Student: The target is deoxyxylulose-5-phosphate synthase from Actinomycetes, possibly just one domain. Its site combines arginine-rich helices, small hydrophobic patches and loops carrying acidic residues.

The target sequence is: MPHRFAHVCLDCRISLKLARYDERGGERGHRCPRCREALVCAGDAFAAPPRRDVDAWRVVGALLAAGVDFRQACCGCGPGYRPRTLREVRERTERARRTGEPLGRALRTPQAARVPMAKVA

The starting nanobody is: QVQLQESGGGLVQAGGSLRLSCAASGYLFIPKSIGWYRQAPGKEREFVAAIDIVDDTKYADSVKGRFTISRDNAKNTVYLQMNSLKPEDTAVYYCAAERLGPYGTETYWGQGTQVTVSS

In silico complex, binder last:
């Protein structure tokens, strides 16, 4: 059963709902109709920002570059928390660098969690 | 296709300044990161400075405090302000952009611009 996923062009700030897989389960490639560059799959729960909202598209780009997409959570309640602003992304990126936490996990955390305990060597 | 064009290189005396520019062609370009590398004759290409998609900056230790990278999104242009130049900064400076592709990160390089710092 073909399932459609949002595929984005970050340069053109557009999104298209396209089949991710062919009938044999292989991943299907797609090209941007405006610039012809290969599209990047963003997930099946992606809501595209307005094209003119450059900062929102920068957030999308930062998440996808970190391997954080917008796939439906297992309960069908959308993708869960995602940063909406560049400030949120920067805060979580810096915390991940400082603590060694995986960036993908930090980007999925609704608040900038603190490490509450002292470290033991 | 993404194309990068450097400008602003040249000959300058030690202690002087230059400003390099890197312009990306086409629609608004949102790179994962964009920055500068340099290569002196007989040496390996080395990292100089980069700015990422959230405007976080990184610098090589050898240029910290002297070089400043910045971006003008309206012009799709990244700048490298080089102050207090030394003969050791003499190199070809390359603009490089990392772009997210469907199979991972893709890197695009400019043609390079010569910077020569005389004693």
């Amino acid at each position: 059963m073909p399932h459609r996923f949002a595929h984005v062009c970050l340069d053109c700030r557009i999104s298209l709902k396209l089949a991710r897989y062919d009938e044999r389960g292989g991943e299907r490639g797609h090209r941007c109709p405006r610039c012809r560059e290969a599209l990047v799959c963003a997930g099946d729960a992606f809501a595209a920002p307005p094209r003119r909202d450059v900062d929102a598209w920068r957030v999308v780009g930062a998440l996808l570059a970190a391997g954080v997409d917008f796939r439906q959570a297992c309960c069908g309640c959308g993708p869960g928390y995602r940063p909406r602003t560049l400030r949120e992304v920067r805060e979580r990126t810096e915390r991940a660098r400082r603590t060694g936490e995986p960036l993908g996990r930090a980007l999925r955390t609704p608040q900038a969690a603190r490490v509450p305990m002292a470290k033991v060597a | 296709q993404v194309q990068l064009q450097e400008s602003g290189g040249g000959l300058v005396q030690a202690g002087g300044s230059l400003r390099l520019s890197c312009a990306a062609s086409g629609y608004l370009f949102i790179p994962k990161s964009i920055g500068w590398y340099r290569q002196a004759p007989g040496k390996e290409r080395e990292f100089v400075a980069a700015i990422d998609i959230v405007d976080d900056t990184k610098y090589a230790d050898s240029v910290k405090g002297r070089f400043t990278i910045s971006r003008d999104n309206a012009k799709n242009t990244v700048y490298l302000q080089m102050n207090s130049l030394k003969p050791e900064d003499t190199a070809v400076y390359y603009c490089a952009a990392e772009r997210l592709g469907p199979y991972g990160t893709e890197t695009y390089w400019g043609q390079g611009t010569q910077v020569t710092v005389s004693s």

How do they meet?

Tutor: Every structure and outcome here is computed rather than measured. The nanobody's CDR2 loop lies against the helices, while CDR1 and CDR3 reach both helices and loops. Each variant is compared with the reference, the best design so far. Mutated residues always belong to the binder, and the partners they touch to the target.

Student: What happens with Ile30Gln, Val54Leu and Arg99His? Ile30 touches Arg13, Trp57 and Arg58; Val54 meets Leu86, Val89 and Arg90; Arg99 pairs with Asp11 and touches Glu37.

Tutor: The variant underperforms in silico. It has no reliable pose, so contacts cannot show which mutation is responsible.

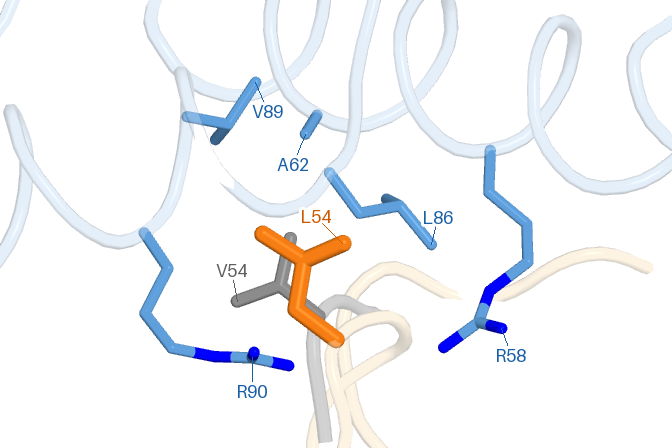
Val54Leu is overlaid on the earlier pose, old side chain gray and new orange, with target residues including Leu86, Val89 and Arg90 in blue. In every panel, a dashed line is a polar contact in that particular model; the text follows the consensus of the predictions, so the two can differ.

Student: And Ile30Lys, Ile53Glu and Leu100Ile? Besides Ile30's contacts, Ile53 rests on Arg58, Gly61 and Ala62, and Leu100 on Val40, Leu64 and Ala65.

Tutor: That is far inferior by the score, with no dependable placement. Putting charges at two hydrophobic contacts may be the cost.

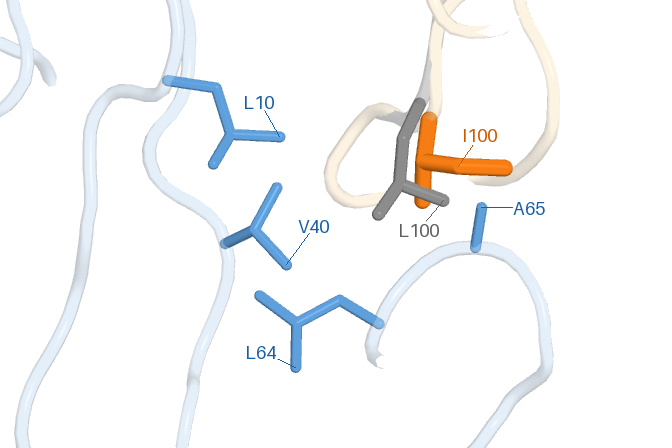
Leu100Ile is overlaid on the earlier pose beside target Leu10, Val40, Leu64 and Ala65.

Student: What about Asp56Ile and Lys58Tyr? Neither original CDR2 residue has a steady partner.

Tutor: The pair outperforms the start in silico and becomes the reference. Ile56 lies against Arg90, Thr93 and Glu94, and Tyr58 against Arg97. Long charged side chains have hydrocarbon stems, which probably offer both newcomers a packing surface.

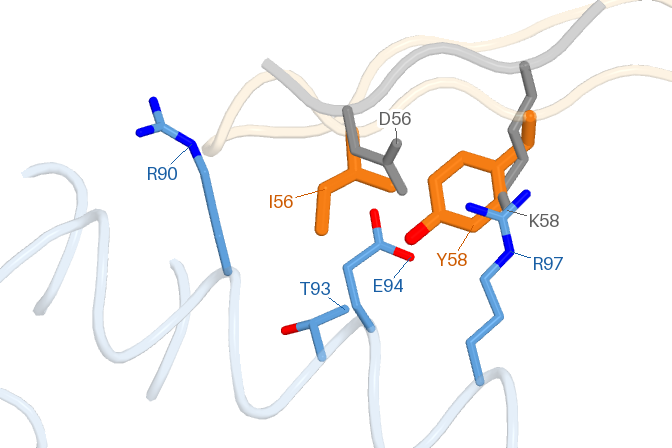
Asp56Ile and Lys58Tyr appear with target Arg90, Thr93, Glu94 and Arg97.

Student: Next come Ile56Tyr, Leu100Val and Tyr103Phe. Ile56 and Leu100 hold the patches just described, while Tyr103 grazes Glu27.

Tutor: This is computed to be unfavorable. Tyr56 shifts to hydrogen-bond with Arg97, Val100 adds Leu10, and Phe103 remains marginal. Losing Ile56's packing, along with binder Val54's contact with Leu86, may outweigh the gains.

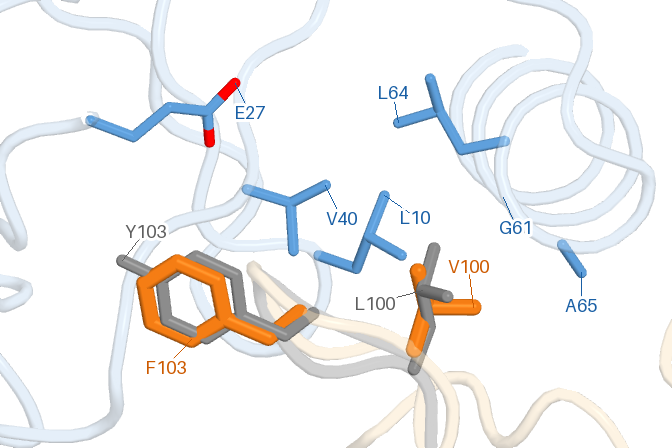
Leu100Val and Tyr103Phe appear with target Leu10, Glu27, Val40, Leu64 and Ala65.

Student: How about Ile53Thr and Tyr58Gln, where Ile53 covers Arg58, Gly61 and Ala62, and Tyr58 leans on Arg97?

Tutor: It is inferior by the score. Thr53 keeps a backbone hydrogen bond to target Arg58 but packs only against Ala62, and Gln58 scarcely reaches Arg97. Smaller, more polar side chains seem to cover these helices poorly.

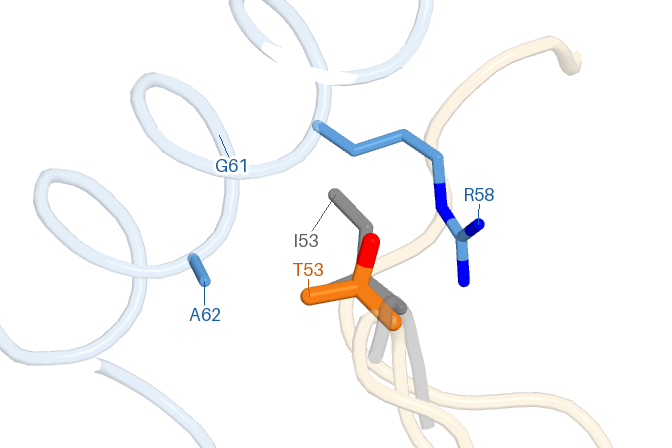
Ile53Thr is shown beside target Arg58, Gly61 and Ala62.

Student: And Val54Trp with Leu100Trp? Val54 sits among Leu86, Val89 and Arg90, and Leu100 among Val40, Leu64 and Ala65.

Tutor: This underperforms badly in silico, and no trustworthy pose emerges. One or both sites probably lack room for tryptophan.

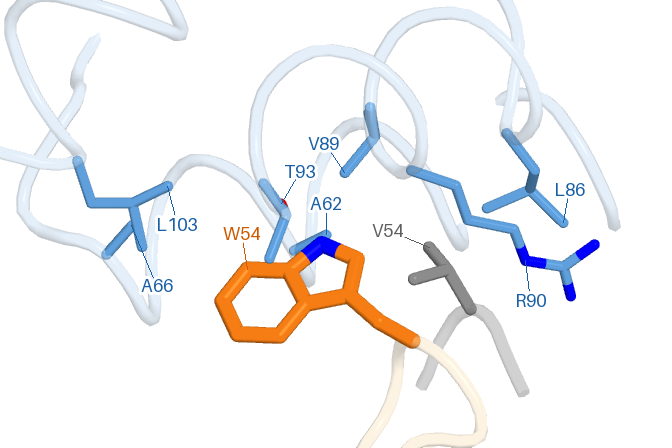
Val54Trp is shown among target Ala62, Leu86, Val89, Arg90 and Thr93.

Student: What do Ile56Thr and Tyr58Leu do, given the old residues' packing from Arg90 to Arg97?

Tutor: They are computed to be unfavorable. Neither replacement keeps a steady contact, although binder Ile30 picks up Arg13. That suggests the packing along this helix matters.

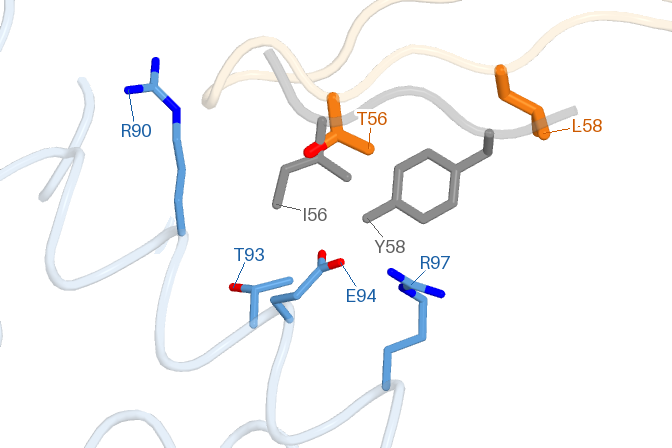
Ile56Thr and Tyr58Leu appear with target Arg90, Thr93, Glu94 and Arg97.

Student: Consider Thr57Glu and Gly101Tyr. Thr57 has a backbone hydrogen bond to Arg97, and Gly101 brushes Val40.

Tutor: The variant is about level by the score, so the reference stays. Glu57 loses that bond, while Tyr101 gains one to Glu37 and binder Phe29 a backbone bond to Asp11. These changes may offset each other.

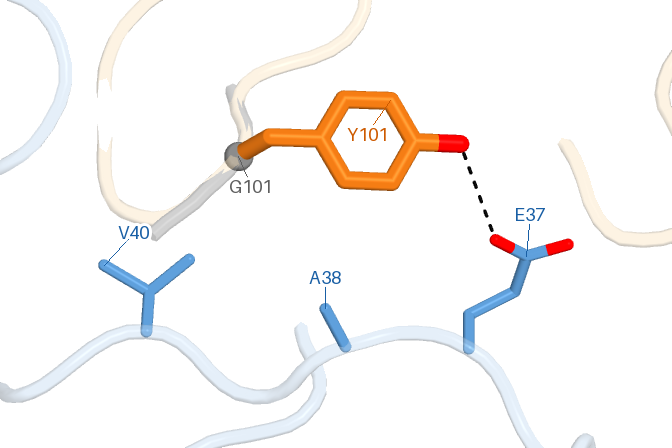
Gly101Tyr is drawn with target Glu37, Ala38 and Val40.

Student: What about Ile30Glu, Asp55Leu and Leu100Gly? Ile30 touches Trp57 and Arg58, Asp55 forms a salt bridge with that arginine, and Leu100 covers the Val40 patch.

Tutor: They are computed to be strongly unfavorable, leaving the placement uncertain. Removing two hydrophobic side chains and a charge pair together is a plausible cause.

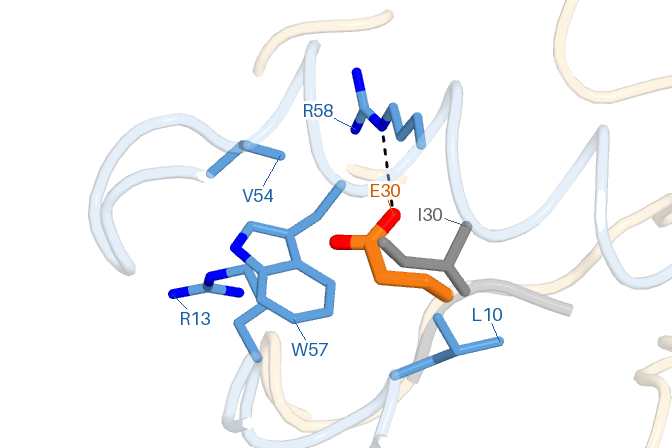
Ile30Glu is drawn with target Leu10, Arg13, Trp57 and Arg58.

Student: And Lys32Gln with Ile56Asp? Lys32 touches Ala65, and Ile56 spans Arg90, Thr93 and Glu94.

Tutor: The pair underperforms in silico. Gln32 keeps Ala65 and hydrogen-bonds to Gly61's backbone, and Asp56 forms a salt bridge with Arg90. But Ile56's packing disappears, as does binder Val54's against Arg90, and the new polar bonds apparently don't compensate.

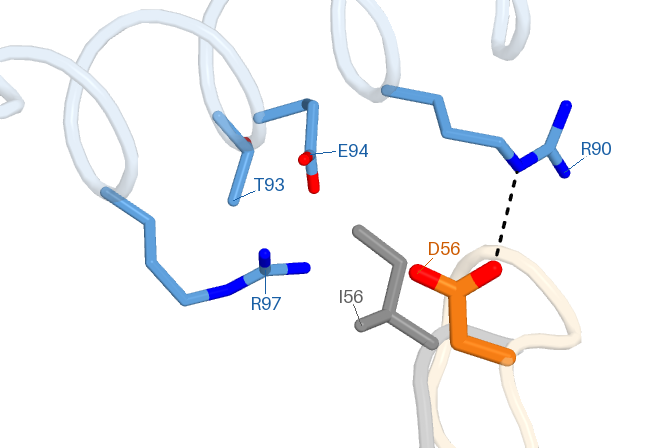
Ile56Asp appears beside target Arg90, Thr93, Glu94 and Arg97.

Student: How do Ile56Arg, Tyr58Lys and Arg99Lys fare? Ile56 and Tyr58 lie along the Arg90 helix, and Arg99 now pairs with both Asp11 and Glu37.

Tutor: By the score they are far inferior, with no convincing pose. Positive charges facing Arg90 and Arg97 would plausibly be repelled, whereas Arg99Lys preserves its charge.

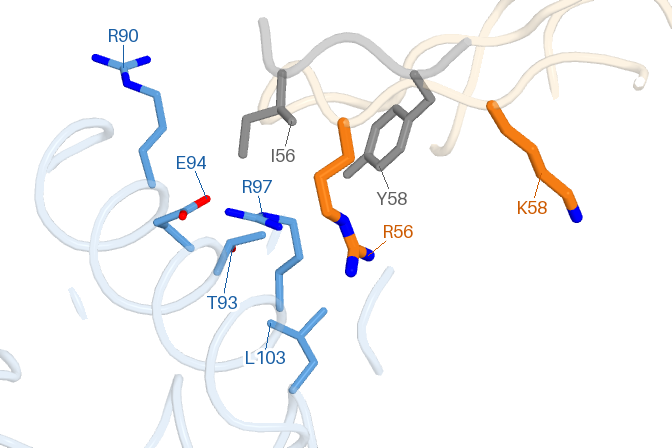
Ile56Arg and Tyr58Lys appear with target Arg90, Thr93, Glu94 and Arg97.

Student: What if Arg99Lys comes with Phe29Lys instead? Phe29, in CDR1, rests against Asp11.

Tutor: This is computed to be favorable, and both mutations join the reference. Lys99 keeps both salt bridges. Lys29 still touches Asp11 and adds a backbone hydrogen bond to it, a bond binder Leu28 also gains. Lysine may suit this acidic loop better than phenylalanine, though neither mutation is tested alone.

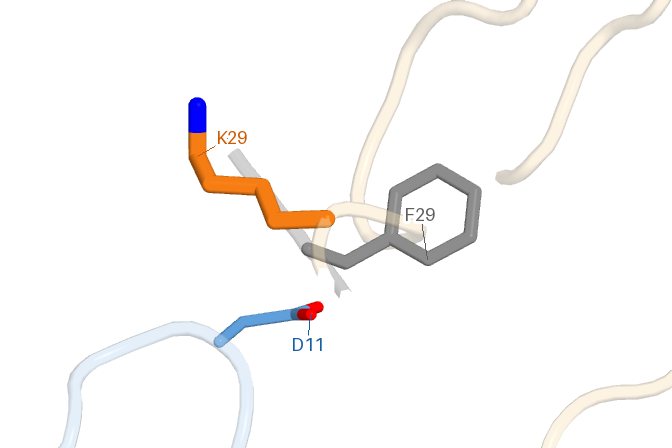
Phe29Lys is shown next to target Asp11.

Student: Then Tyr27Lys, Ile53Val and Ile56Tyr? Tyr27 touches Cys35 and Glu37, and both isoleucines hold their helical patches.

Tutor: In silico it is roughly a tie, and the reference stands. Lys27 keeps both partners, Val53 loses Gly61, and Tyr56 trades Arg90 for Arg97. Most packing survives, which may explain the tolerance.

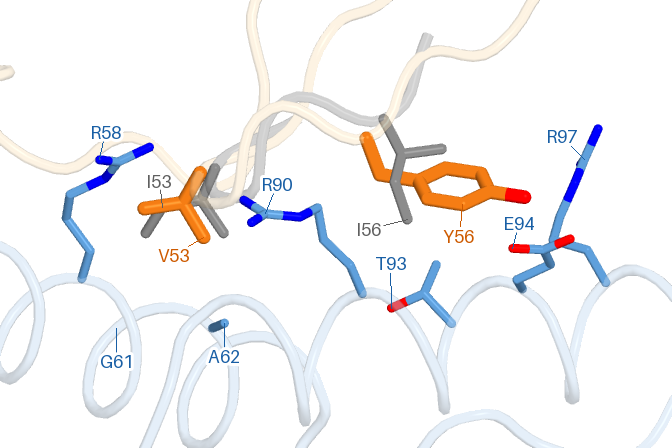
Ile56Tyr and Ile53Val appear with target Arg58, Gly61, Ala62, Thr93, Glu94 and Arg97.

Student: And Lys29Arg with Tyr103Asp? Lys29 contacts Asp11, while Tyr103 only skims Glu27 and Gly29.

Tutor: They are computed to be about neutral and aren't kept. Arg29 reproduces lysine's contacts, and binder Tyr27 adds Asp11. Asp103 sits near the like-charged Glu27 without evident cost, perhaps because it is peripheral.

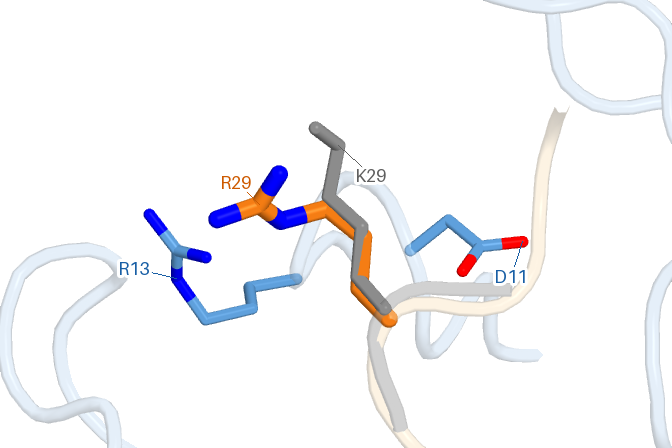
Lys29Arg is shown with target Asp11 and Arg13.

Student: What about Tyr27Asn, Thr57Leu and Leu100Ile? Tyr27 touches Cys35 and Glu37, Thr57 bonds to Arg97, and Leu100 meets Val40, Leu64 and Ala65.

Tutor: The variant is superior by the score, so all three carry forward. Asn27 hydrogen-bonds to Glu37, and Ile100 settles against Leu10, Gly61 and Ala65. Leu57 hardly reaches Arg97, and binder Asp55 loses a salt bridge with Arg90. The new bond or the repacking may outweigh those losses.

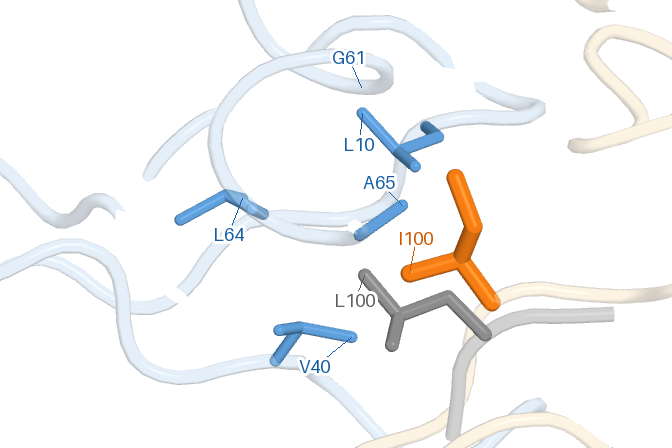
Leu100Ile is drawn among target Leu10, Val40, Gly61, Leu64 and Ala65.

Student: How about Val54Lys and Ile56Thr? Val54 still meets Leu86, Val89 and Arg90, and Ile56 meets Arg90, Thr93 and Glu94.

Tutor: They underperform heavily in silico, without a credible pose. Lysine probably fits poorly in a hydrophobic spot beside an arginine, and threonine offers less packing surface.

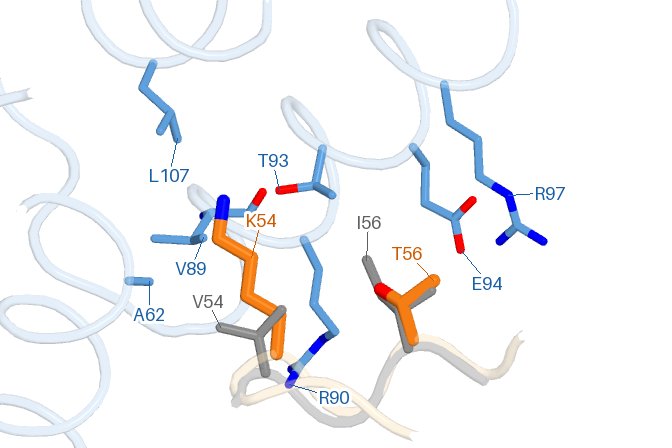
Val54Lys and Ile56Thr are overlaid on the earlier pose near target Val89, Arg90, Thr93 and Glu94.

Student: And Val54Gln in that same spot, with Lys99Glu, where lysine now pairs with Glu37?

Tutor: That is computed to be strongly unfavorable, and the placement is unresolved. Glutamine brings polarity to a hydrophobic contact, and glutamate would face an acid; either could be responsible.

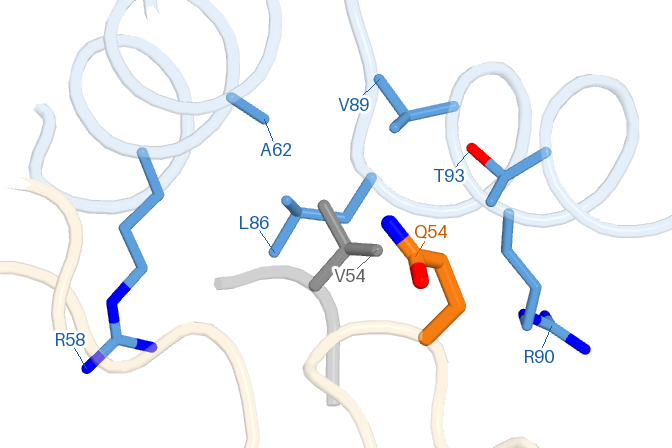
Val54Gln is shown among target Ala62, Leu86, Val89 and Arg90.

Student: Which design ranks highest overall?

Tutor: The one carrying Tyr27Asn, Phe29Lys, Asp56Ile, Thr57Leu, Lys58Tyr, Arg99Lys and Leu100Ile. It far outperforms the start in silico, with a confidently predicted interface.

Its sequence is: QVQLQESGGGLVQAGGSLRLSCAASGNLKIPKSIGWYRQAPGKEREFVAAIDIVDILYYADSVKGRFTISRDNAKNTVYLQMNSLKPEDTAVYYCAAEKIGPYGTETYWGQGTQVTVSS

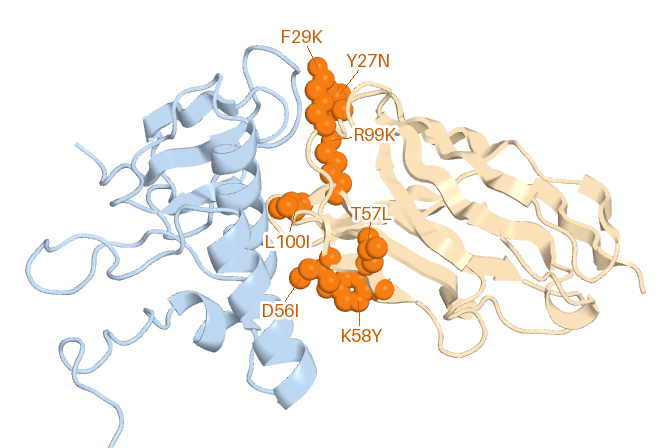
The whole complex shows the target in pale blue and the binder in pale orange, with side chains that differ from the start as orange spheres.

Student: So what does this target want from a binder?

Tutor: The predictions favor hydrophobic packing on the helices, even around their arginines. Binder Ile30 covers Trp57 and Arg58, Ile53 covers Gly61 and Ala62, and compact Val54 meets Leu86 and Val89. Ile56 and Tyr58 extend from Arg90 to Arg97, while the medium-sized Ile100 lies against Leu10 and Ala65.

Around that core they favor complementary polar groups: binder Asp55 against Arg58, lysine or arginine at 29 beside Asp11, and Asn27 and positively charged Lys99 against Glu37.

Although the mutations come in groups, the predictions argue against charged or small polar residues at the packing positions, paired tryptophans at 54 and 100, positive charges facing Arg90 and Arg97, and an acid at 99.